# Side-chain swaps in a minibinder against a bacterial monooxygenase

A loop glycine sits at the heart of this site, where its lack of a side chain lets a binder approach the backbone. The target is an antibiotic biosynthesis monooxygenase family protein from Pseudomonadota, possibly a single domain of it.

Target sequence: MSPHVIETVLFKLKDGITKDAFVETLDAANRFITSCPGFIARRLSCTADGTWIEHIEWESMDHAKAAAAQIGSNSDASAMVQAISGESVTLMHSDLAVSIG

Starting binder, 94 residues: SSLRELVELVKDILEFMKKNSSDKEVQILVEMIKFGLNKFKNEPEFQVEFLKRAVEIFEKLEKKFKGEDREKLRKRIEELRKELEEYEKELENQ

In silico complex, binder last:
């Protein structure tokens, strides 16, 4: 009954962190997120000017909330988190209205 | 207590842990919790769920402290837990 939810995160990396170095930090985060109840899909992309865009589809808002609650205990993702400019992070959740593909 | 006040209590605990421990797990999880506080700052329902888990993490980490530092942490964590429970109860009564 509840719509699927899209979690969108925009962020930049800290100065001196290359795209390739950041991608190498993602294994632990990917293992965590794909194991979360309600996870459907994840895409991570980067603009030419260095803005990263994370797009995660969840079965519901409750699933997204449960996963969010566990970020503070996921110490294996610390390298990824340390690469991100914390002040640059923007988060939003939206109801999926249309999906084609 | 307001959600802003709860976040300030969490920040106080994080600073205390950061200053008073060289334990690697403490330092890593302090940074993970700081990241989450910032990530969810504009999403109150996500903040509440995140803060509830943060209390559990703090209760685990305080066991890595000793003496007066541990006692101070225990008191601050208990204050946070009580204030968070009161906040949730007030929301349910609306």
């Amino acid at each position: 009954m509840s719509p699927h939810v899209i979690e969108t995160v925009l962020f930049k990396l800290k100065d001196g962190i290359t795209k390739d170095a950041f991608v190498e930090t993602l294994d632990a985060a990917n293992r965590f997120i794909t194991s979360c109840p309600g996870f459907i899909a994840r895409r991570l992309s980067c603009t030419a000017d260095g803005t990263w865009i994370e797009h995660i589809e969840w079965e519901s808002m409750d699933h997204a909330k449960a996963a969010a609650a566990q970020i503070g205990s996921n110490s294996d993702a610390s390298a990824m988190v340390q690469a991100i400019s914390g002040e640059s992070v923007t988060l939003m959740h939206s109801d999926l209205a249309v999906s084609i593909g | 207590s307001s959600l802003r006040e709860l976040v300030e209590l969490v920040k106080d605990i994080l600073e205390f842990m950061k200053k008073n421990s060289s334990d690697k797990e403490v330092q890593i999880l302090v940074e993970m919790i700081k990241f989450g506080l910032n990530k969810f700052k504009n999403e109150p329902e996500f903040q509440v769920e995140f803060l509830k888990r943060a209390v559990e993490i703090f209760e685990k980490l305080e066991k890595k402290f000793k003496g007066e530092d541990r006692e101070k942490l225990r008191k601050r964590i208990e204050e946070l837990r009580k204030e968070l429970e009161e906040y949730e109860k007030e929301l349910e009564n609306q």

The binder's second and third helices meet over that glycine, target Gly72. Each round applies swaps to the template, the best design so far. All structures and binding outcomes here are computer predictions, not measurements.

## Round 1: E45Y+E49Y

Problem: Does E45Y+E49Y make a better binder?

Solution: No, a far worse one is predicted. On helix 3, binder Glu45 forms a salt bridge with target Lys65, which Glu49 only grazes. Neutral tyrosines cannot pair charges, which may be why the variant finds no reliable placement.

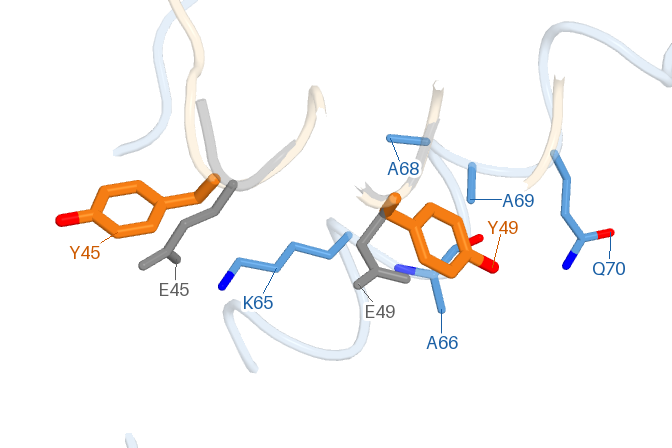
E45Y+E49Y is overlaid on the template's pose, with old side chains gray, new ones orange, and target residues including Lys65 and Ala69 blue. Only one of the repeated predictions is pictured each time, with dashes for its possible hydrogen bonds; only those that persist from model to model count as bonds in the text.

## Round 2: M32L+E45K

Problem: Which way does M32L+E45K move binding?

Solution: Sharply downward, in the prediction. Binder Met32, on helix 2, nestles among target Gly72, Ala77, Ser78 and Val81. The variant's pose is uncertain: branched leucine may fit poorly there, and Lys45 may repel target Lys65.

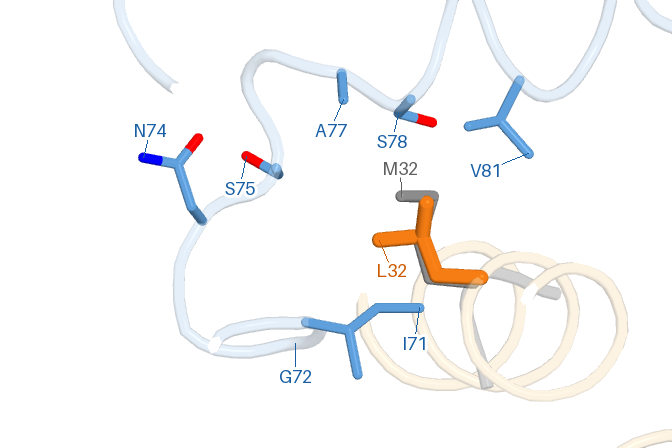
M32L is shown with target Gly72, Ala77, Ser78 and Val81.

## Round 3: I28L+F35Y+E45I+F46Y

Problem: Does I28L+F35Y+E45I+F46Y make the binder less sticky?

Solution: Yes, it is predicted to be far less sticky, with no dependable pose. In the template, Ile28 meets target Ser75, Phe35 covers target Val81 and Ile84, and Phe46 lies among target Met61, Ala64, Lys65, Ala68 and His93. Burying new hydroxyls may be costly, as may losing the Glu45 salt bridge.

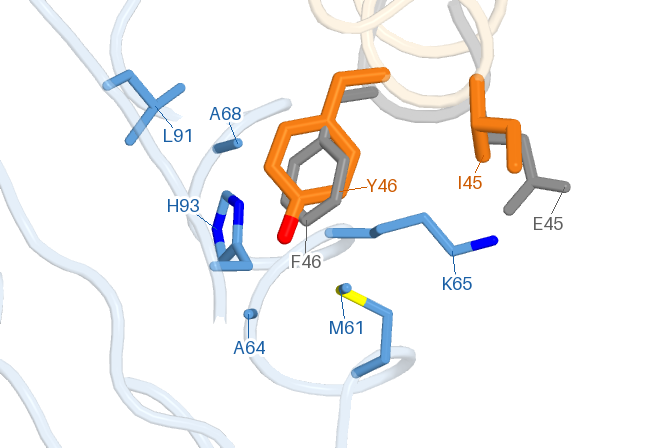
F46Y+E45I appears beside target Met61, Lys65 and His93.

## Round 4: E45D+I57V

Problem: Is E45D+I57V a better binder?

Solution: Yes, as modelled, and it becomes the template. Shorter Asp45 keeps the salt bridge to target Lys65. Val57, also on helix 3, leaves target Gly72 but stays against Ser73, while binder Phe50 gains target Ile71. Trimming may let the helix settle more comfortably, though neither swap is tested alone.

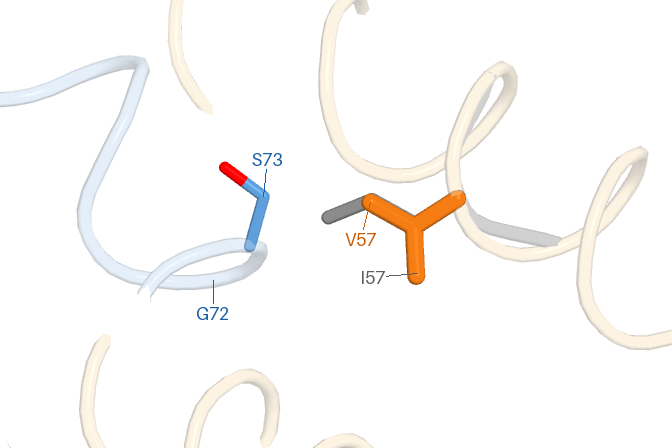
I57V is shown with target Gly72 and Ser73.

## Round 5: F46Y+R53F

Problem: In which direction does binding shift with F46Y+R53F?

Solution: Predicted binding falls steeply. Template Arg53, on helix 3, rests against target Ala69, and Phe46 fills a largely nonpolar patch. The variant cannot be placed with confidence, so a misfit of the new hydroxyl or ring is only conjecture.

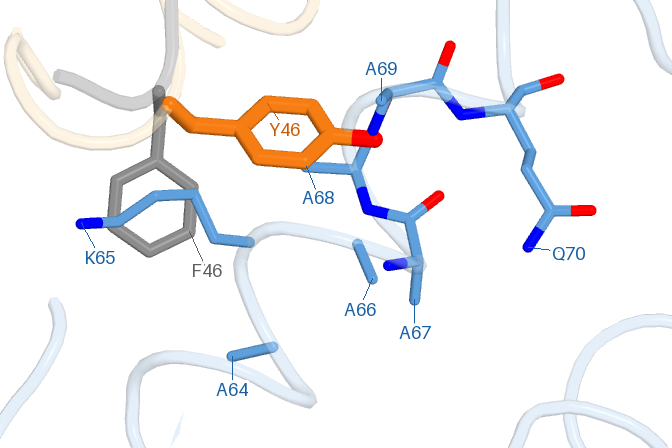
F46Y is overlaid on the template's pose near target Ala64, Lys65 and Ala68.

## Round 6: E8S+I13V+L29Y+F40L

Problem: Is the binder less sticky with E8S+I13V+L29Y+F40L?

Solution: No, it is predicted to be stickier, and all four swaps enter the template. On helix 2, Tyr29 keeps leucine's contacts with target Ser73 and Ser75 and adds Asn74. A broad ring with a polar tip plausibly suits this polar loop.

Leu40 retains target Ala68 but gives up Ile71 and Leu91. Binder Phe50 shifts from target Ile71 to Ala69, and binder Glu43 loses its hydrogen bonding to target His93. Positions 8 and 13, on helix 1, make no lasting target contact. No single swap can take the credit.

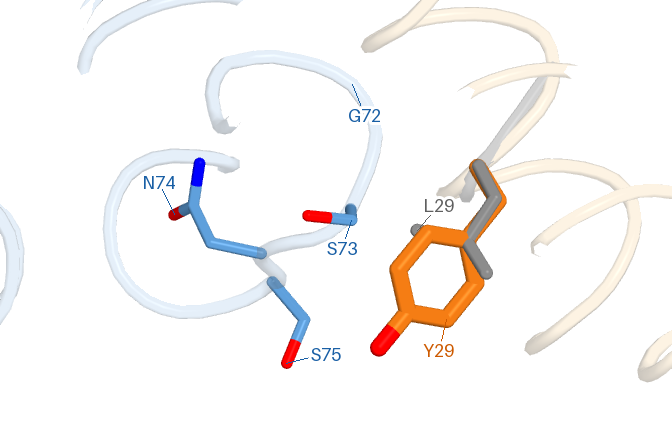
L29Y appears beside target Ser73, Asn74 and Ser75.

## Round 7: N38V+F46G+F50H+R53I

Problem: Does N38V+F46G+F50H+R53I improve the binder?

Solution: No, computed binding is far worse. Val38 trades asparagine's hydrogen bond to the target Gly86 backbone for contact with Val89. His50 gains a hydrogen bond to the target Ala69 backbone, and Ile53 keeps arginine's partners. Gly46, however, all but vacates the phenylalanine's patch, a loss that may outweigh the gains.

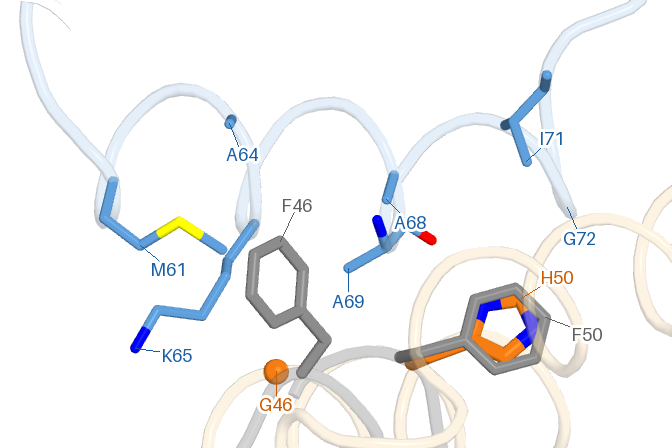
F46G+F50H is shown with target Met61, Lys65, Ala68 and Ala69.

## Round 8: I28T+M32L+F35Q+R53M

Problem: Does binding rise or fall with I28T+M32L+F35Q+R53M?

Solution: It is predicted to fall heavily, and no trustworthy pose emerges. Template Met32 and Phe35 together cover target Val81. Reshaping one and making the other polar, along with position 28, probably erodes the greasy face of helix 2.

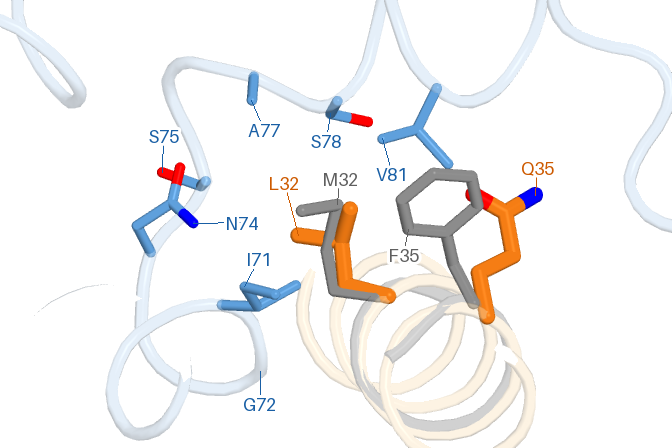
M32L+F35Q is overlaid on the template's pose near target Ala77, Ser78 and Val81.

## Round 9: F46Y+F50Y

Problem: Does F46Y+F50Y reduce stickiness?

Solution: Yes, predicted stickiness drops greatly. Tyr46 loses target Ala64 but forms a hydrogen bond with His93, while Tyr50 stays on target Ala69. These modest changes hardly explain the drop. One possibility is that stripping water from the hydroxyls costs more than the new bond repays.

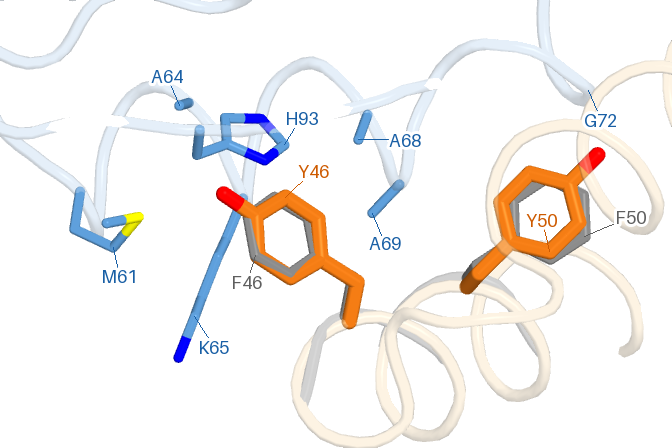
F46Y+F50Y appears beside target Ala64, Ala69 and His93.

## Round 10: Y29Q+N38G+E49D+F50Y

Problem: Does Y29Q+N38G+E49D+F50Y give a better binder?

Solution: No, a much worse one is expected, and its placement is unresolved. The binder loses both the ring against target Ser73 to Ser75 and the side chain bonded to target Gly86. Glycine may also loosen helix 2.

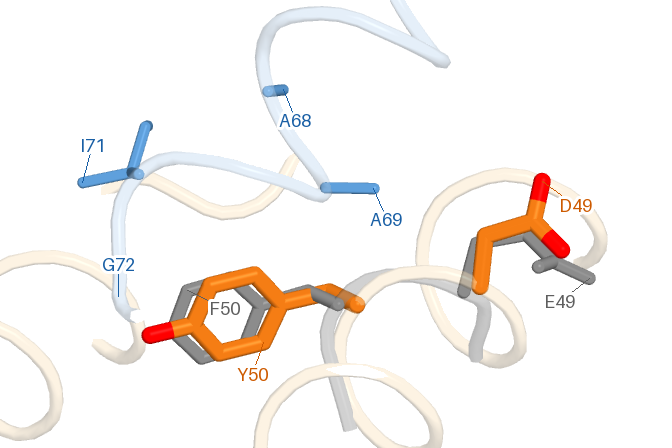
F50Y+E49D is overlaid on the template's pose near target Ala68 and Ala69.

## Round 11: K18E+K39A+R53E+E68K

Problem: Which way, if any, does K18E+K39A+R53E+E68K move binding?

Solution: Neither way: predicted binding is about the same, and the template stays. On helix 2, Ala39 loses lysine's salt bridge to target Glu7 and only brushes Val89 and Leu91. Glu53 keeps target Ala69 but not Gln70, and binder positions 18 and 68 lie off the interface.

The salt bridge may be dispensable, or new contacts may compensate: binder Glu31 forms a hydrogen bond with target Gln82, and binder Phe35 reaches target Ile71.

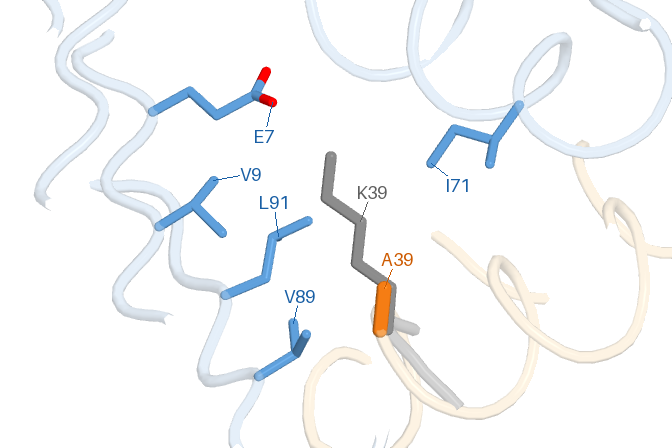
K39A is shown with target Glu7, Val89 and Leu91.

## Round 12: M32I+F35A+K39E+L40S

Problem: Is the M32I+F35A+K39E+L40S variant less sticky?

Solution: Yes, far less by prediction, with no settled pose. Ala35 and Ser40 remove nonpolar bulk that covers target Val81, Ile84 and Ala68 in the template. Glu39 may also repel target Glu7, the lysine's former partner.

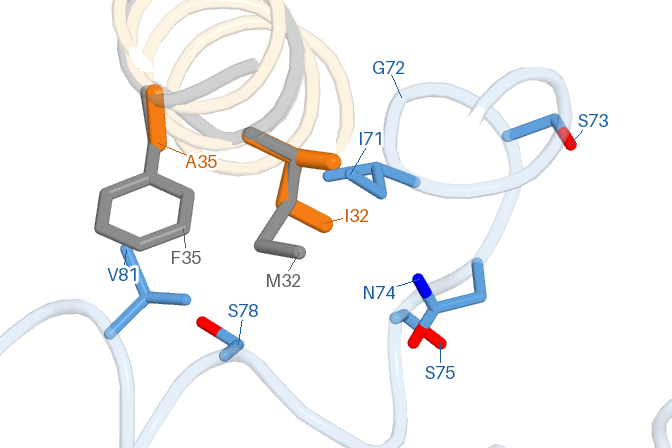
M32I+F35A is overlaid on the template's pose near target Gly72, Ser78 and Val81.

## Round 13: I33L+L40Y

Problem: Does I33L+L40Y make a better binder?

Solution: No, the modelled binding is worse. Leu33 touches target Gly72 as isoleucine does, and Tyr40 reaches target Leu91 as well as Ala68. Yet binder Tyr29, Met32 and Phe50 lose target Ser75, Gly72 and Ala69, respectively. The larger ring may gain locally while nudging other residues out of place.

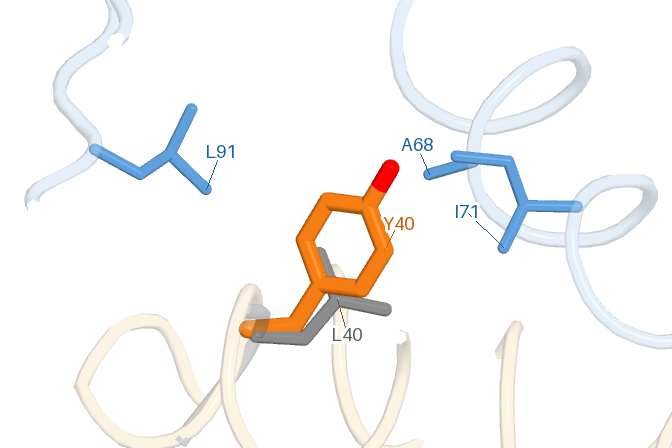
L40Y appears beside target Ala68, Ile71 and Leu91.

## Round 14: F35R+L40K+D45E+F50V

Problem: Where does F35R+L40K+D45E+F50V take binding?

Solution: Far downward, as computed, leaving the pose in doubt. Template Phe35 and Leu40 face nonpolar target side chains, where burying charges is probably costly. Val50 has less reach toward target Ala69, while template Asp45 by now only skims target Lys65.

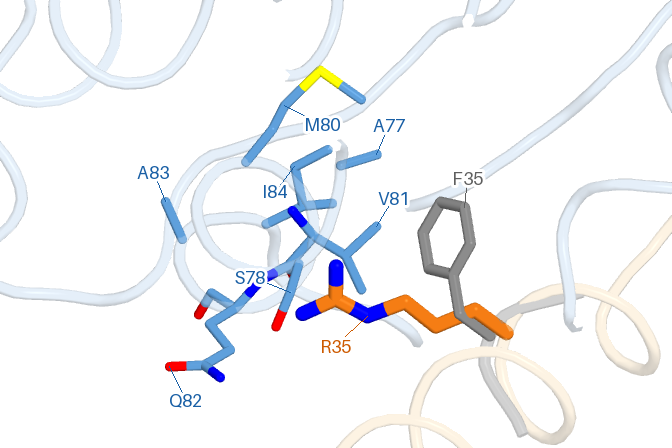
F35R is overlaid on the template's pose near target Val81 and Ile84.

## Round 15: Y29Q+E43L+F46Q+E49M

Problem: Does the binder lose stickiness with Y29Q+E43L+F46Q+E49M?

Solution: Yes, a large loss is predicted. Gln29 lets go of the target loop, and Gln46 touches only target Lys65 and Ala69. Leu43, in a binder loop, reaches target Lys65, while Met49 finds no steady partner. Glutamine seemingly cannot replace the broad surface of the rings.

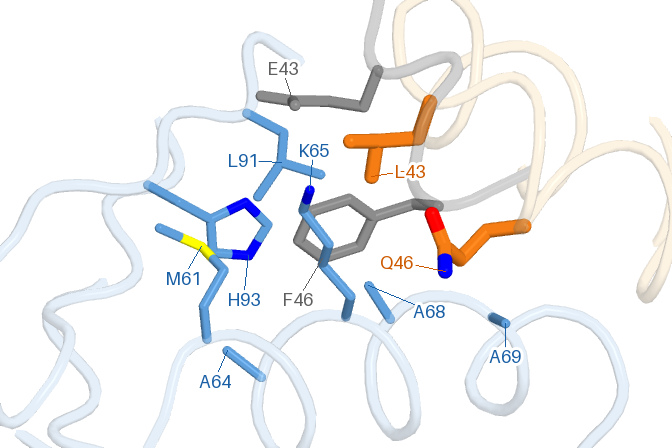
F46Q+E43L is shown with target Met61, Lys65 and His93.

## Round 16: I28V+L40W+F46L+R53K

Problem: In which direction does I28V+L40W+F46L+R53K change binding?

Solution: Predicted binding deteriorates sharply. Trp40 adds target Leu91 and a hydrogen bond to the Ala68 backbone, but Leu46 loses target Met61, Ala64 and His93. Val28 keeps target Ser75, and Lys53 drops target Gln70. Extra bulk at position 40 apparently cannot make up for thinner coverage elsewhere.

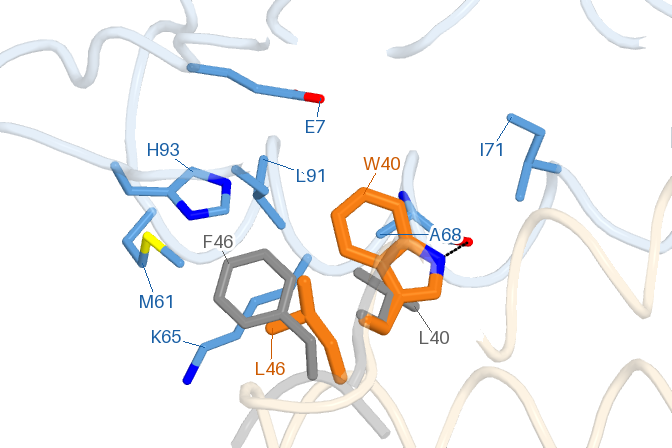
F46L+L40W appears beside target Met61, Ala68, Leu91 and His93.

## Round 17: F35Y+E43L+D45Y+R53Y

Problem: Is F35Y+E43L+D45Y+R53Y an improvement?

Solution: No, it is predicted to bind far worse, in a different pose. Tyr35 leaves target Val81 and Ile84 for a hydrogen bond with Ser78. Leu43 meets target Gly86 and Val89, Tyr45 meets target Ala68, Leu91 and His93, and Tyr53 scarcely reaches the target. These new contacts seem to reflect a displaced binder.

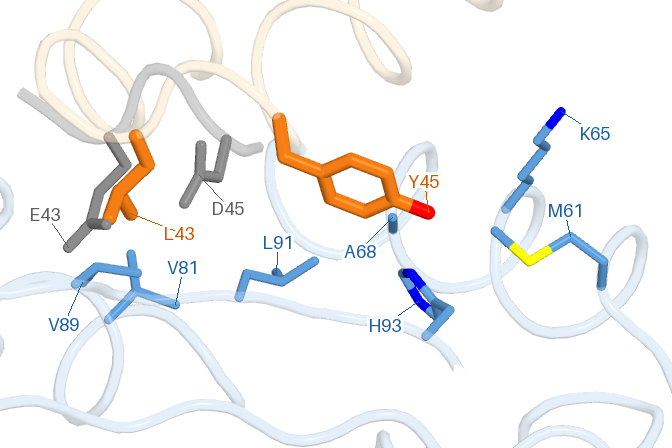
D45Y+E43L is shown near target Ala68, Val89 and Leu91, with the template overlaid on the new pose.

## Round 18: Y29Q+E43F

Problem: Does binding go up or down with Y29Q+E43F?

Solution: Far down, in the prediction. Phe43 gains packing against target Met61, Lys65 and His93, but Gln29 merely grazes target Gly72. Despite new contacts with target Lys14 and Gln82, binder Ile33 loses target Gly72 and binder Asn38 loses its hydrogen bond. Helix 2 may slip without the tyrosine, or Phe43 may crowd binder Phe46.

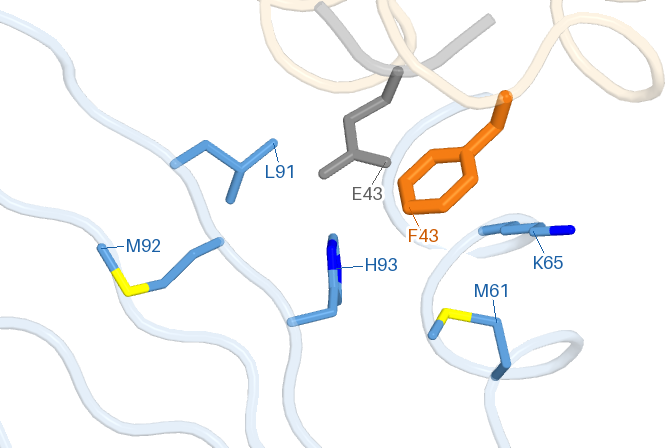
E43F appears beside target Met61, Lys65 and His93.

## Round 19: M32Y+F35K+N38D+F50L

Problem: Does M32Y+F35K+N38D+F50L leave the binder less sticky?

Solution: Yes, much less as modelled, with no convincing placement. Tyr32 may be too bulky for methionine's niche, and Lys35 brings charge toward target Val81 and Ile84. Unlike asparagine, the Asp38 side chain cannot donate a hydrogen bond to the target backbone.

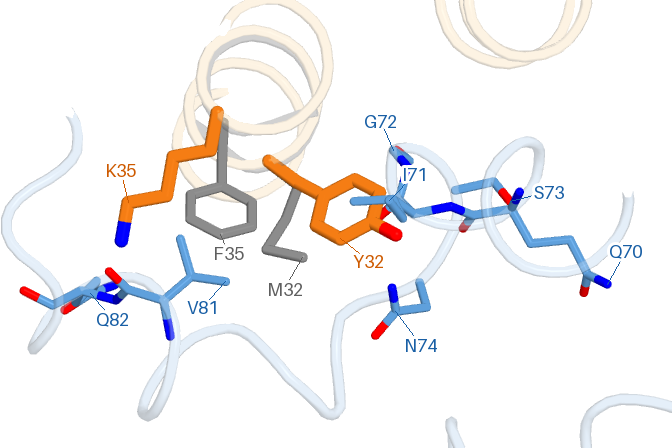
M32Y+F35K is overlaid on the template's pose near target Gly72 and Val81.

## The resulting design: E8S+I13V+L29Y+F40L+E45D+I57V

The best design is the round 6 template, which also carries the round 4 swaps. It is predicted to bind far better than the start, and its interface is modelled with confidence.

Final sequence: SSLRELVSLVKDVLEFMKKNSSDKEVQIYVEMIKFGLNKLKNEPDFQVEFLKRAVEVFEKLEKKFKGEDREKLRKRIEELRKELEEYEKELENQ

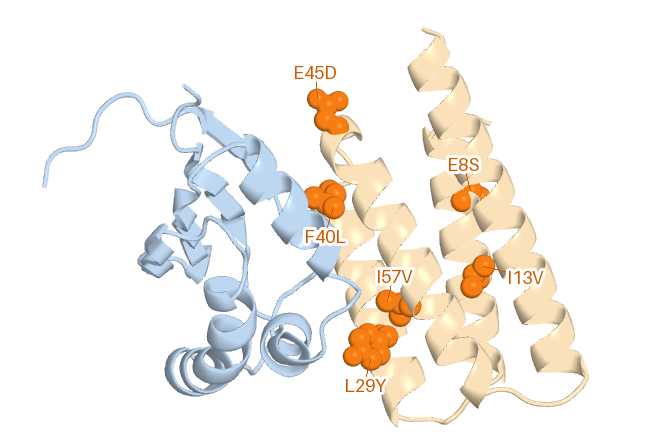
The whole complex shows the target in pale blue and the binder in pale orange, with side chains changed from the start as orange spheres.

## What this target wants

The predictions favor a mostly nonpolar face on binder helices 2 and 3. Because swaps always come in groups, each preference is an inference.

Three binder residues appear to carry the interface: flexible Met32 between target Gly72 and Val81, Phe35 over target Val81 and Ile84, and Phe46 between the target's Met61 to Ala68 stretch and His93. Around them, the favored design places Tyr29 along the target's polar loop and Asn38 at the target Gly86 backbone, with moderate aliphatic side chains at 28, 33, 40 and 57. It keeps Phe50 on target Ala69 and an acid at 45 near target Lys65. Binder Lys39 and Arg53 look more negotiable.

The predictions disfavor hydroxyls, charges or smaller side chains in place of Phe35 or Phe46, glutamine at 29, and large rings at 40. An added hydrogen bond is not expected to help when it comes at the expense of this packing.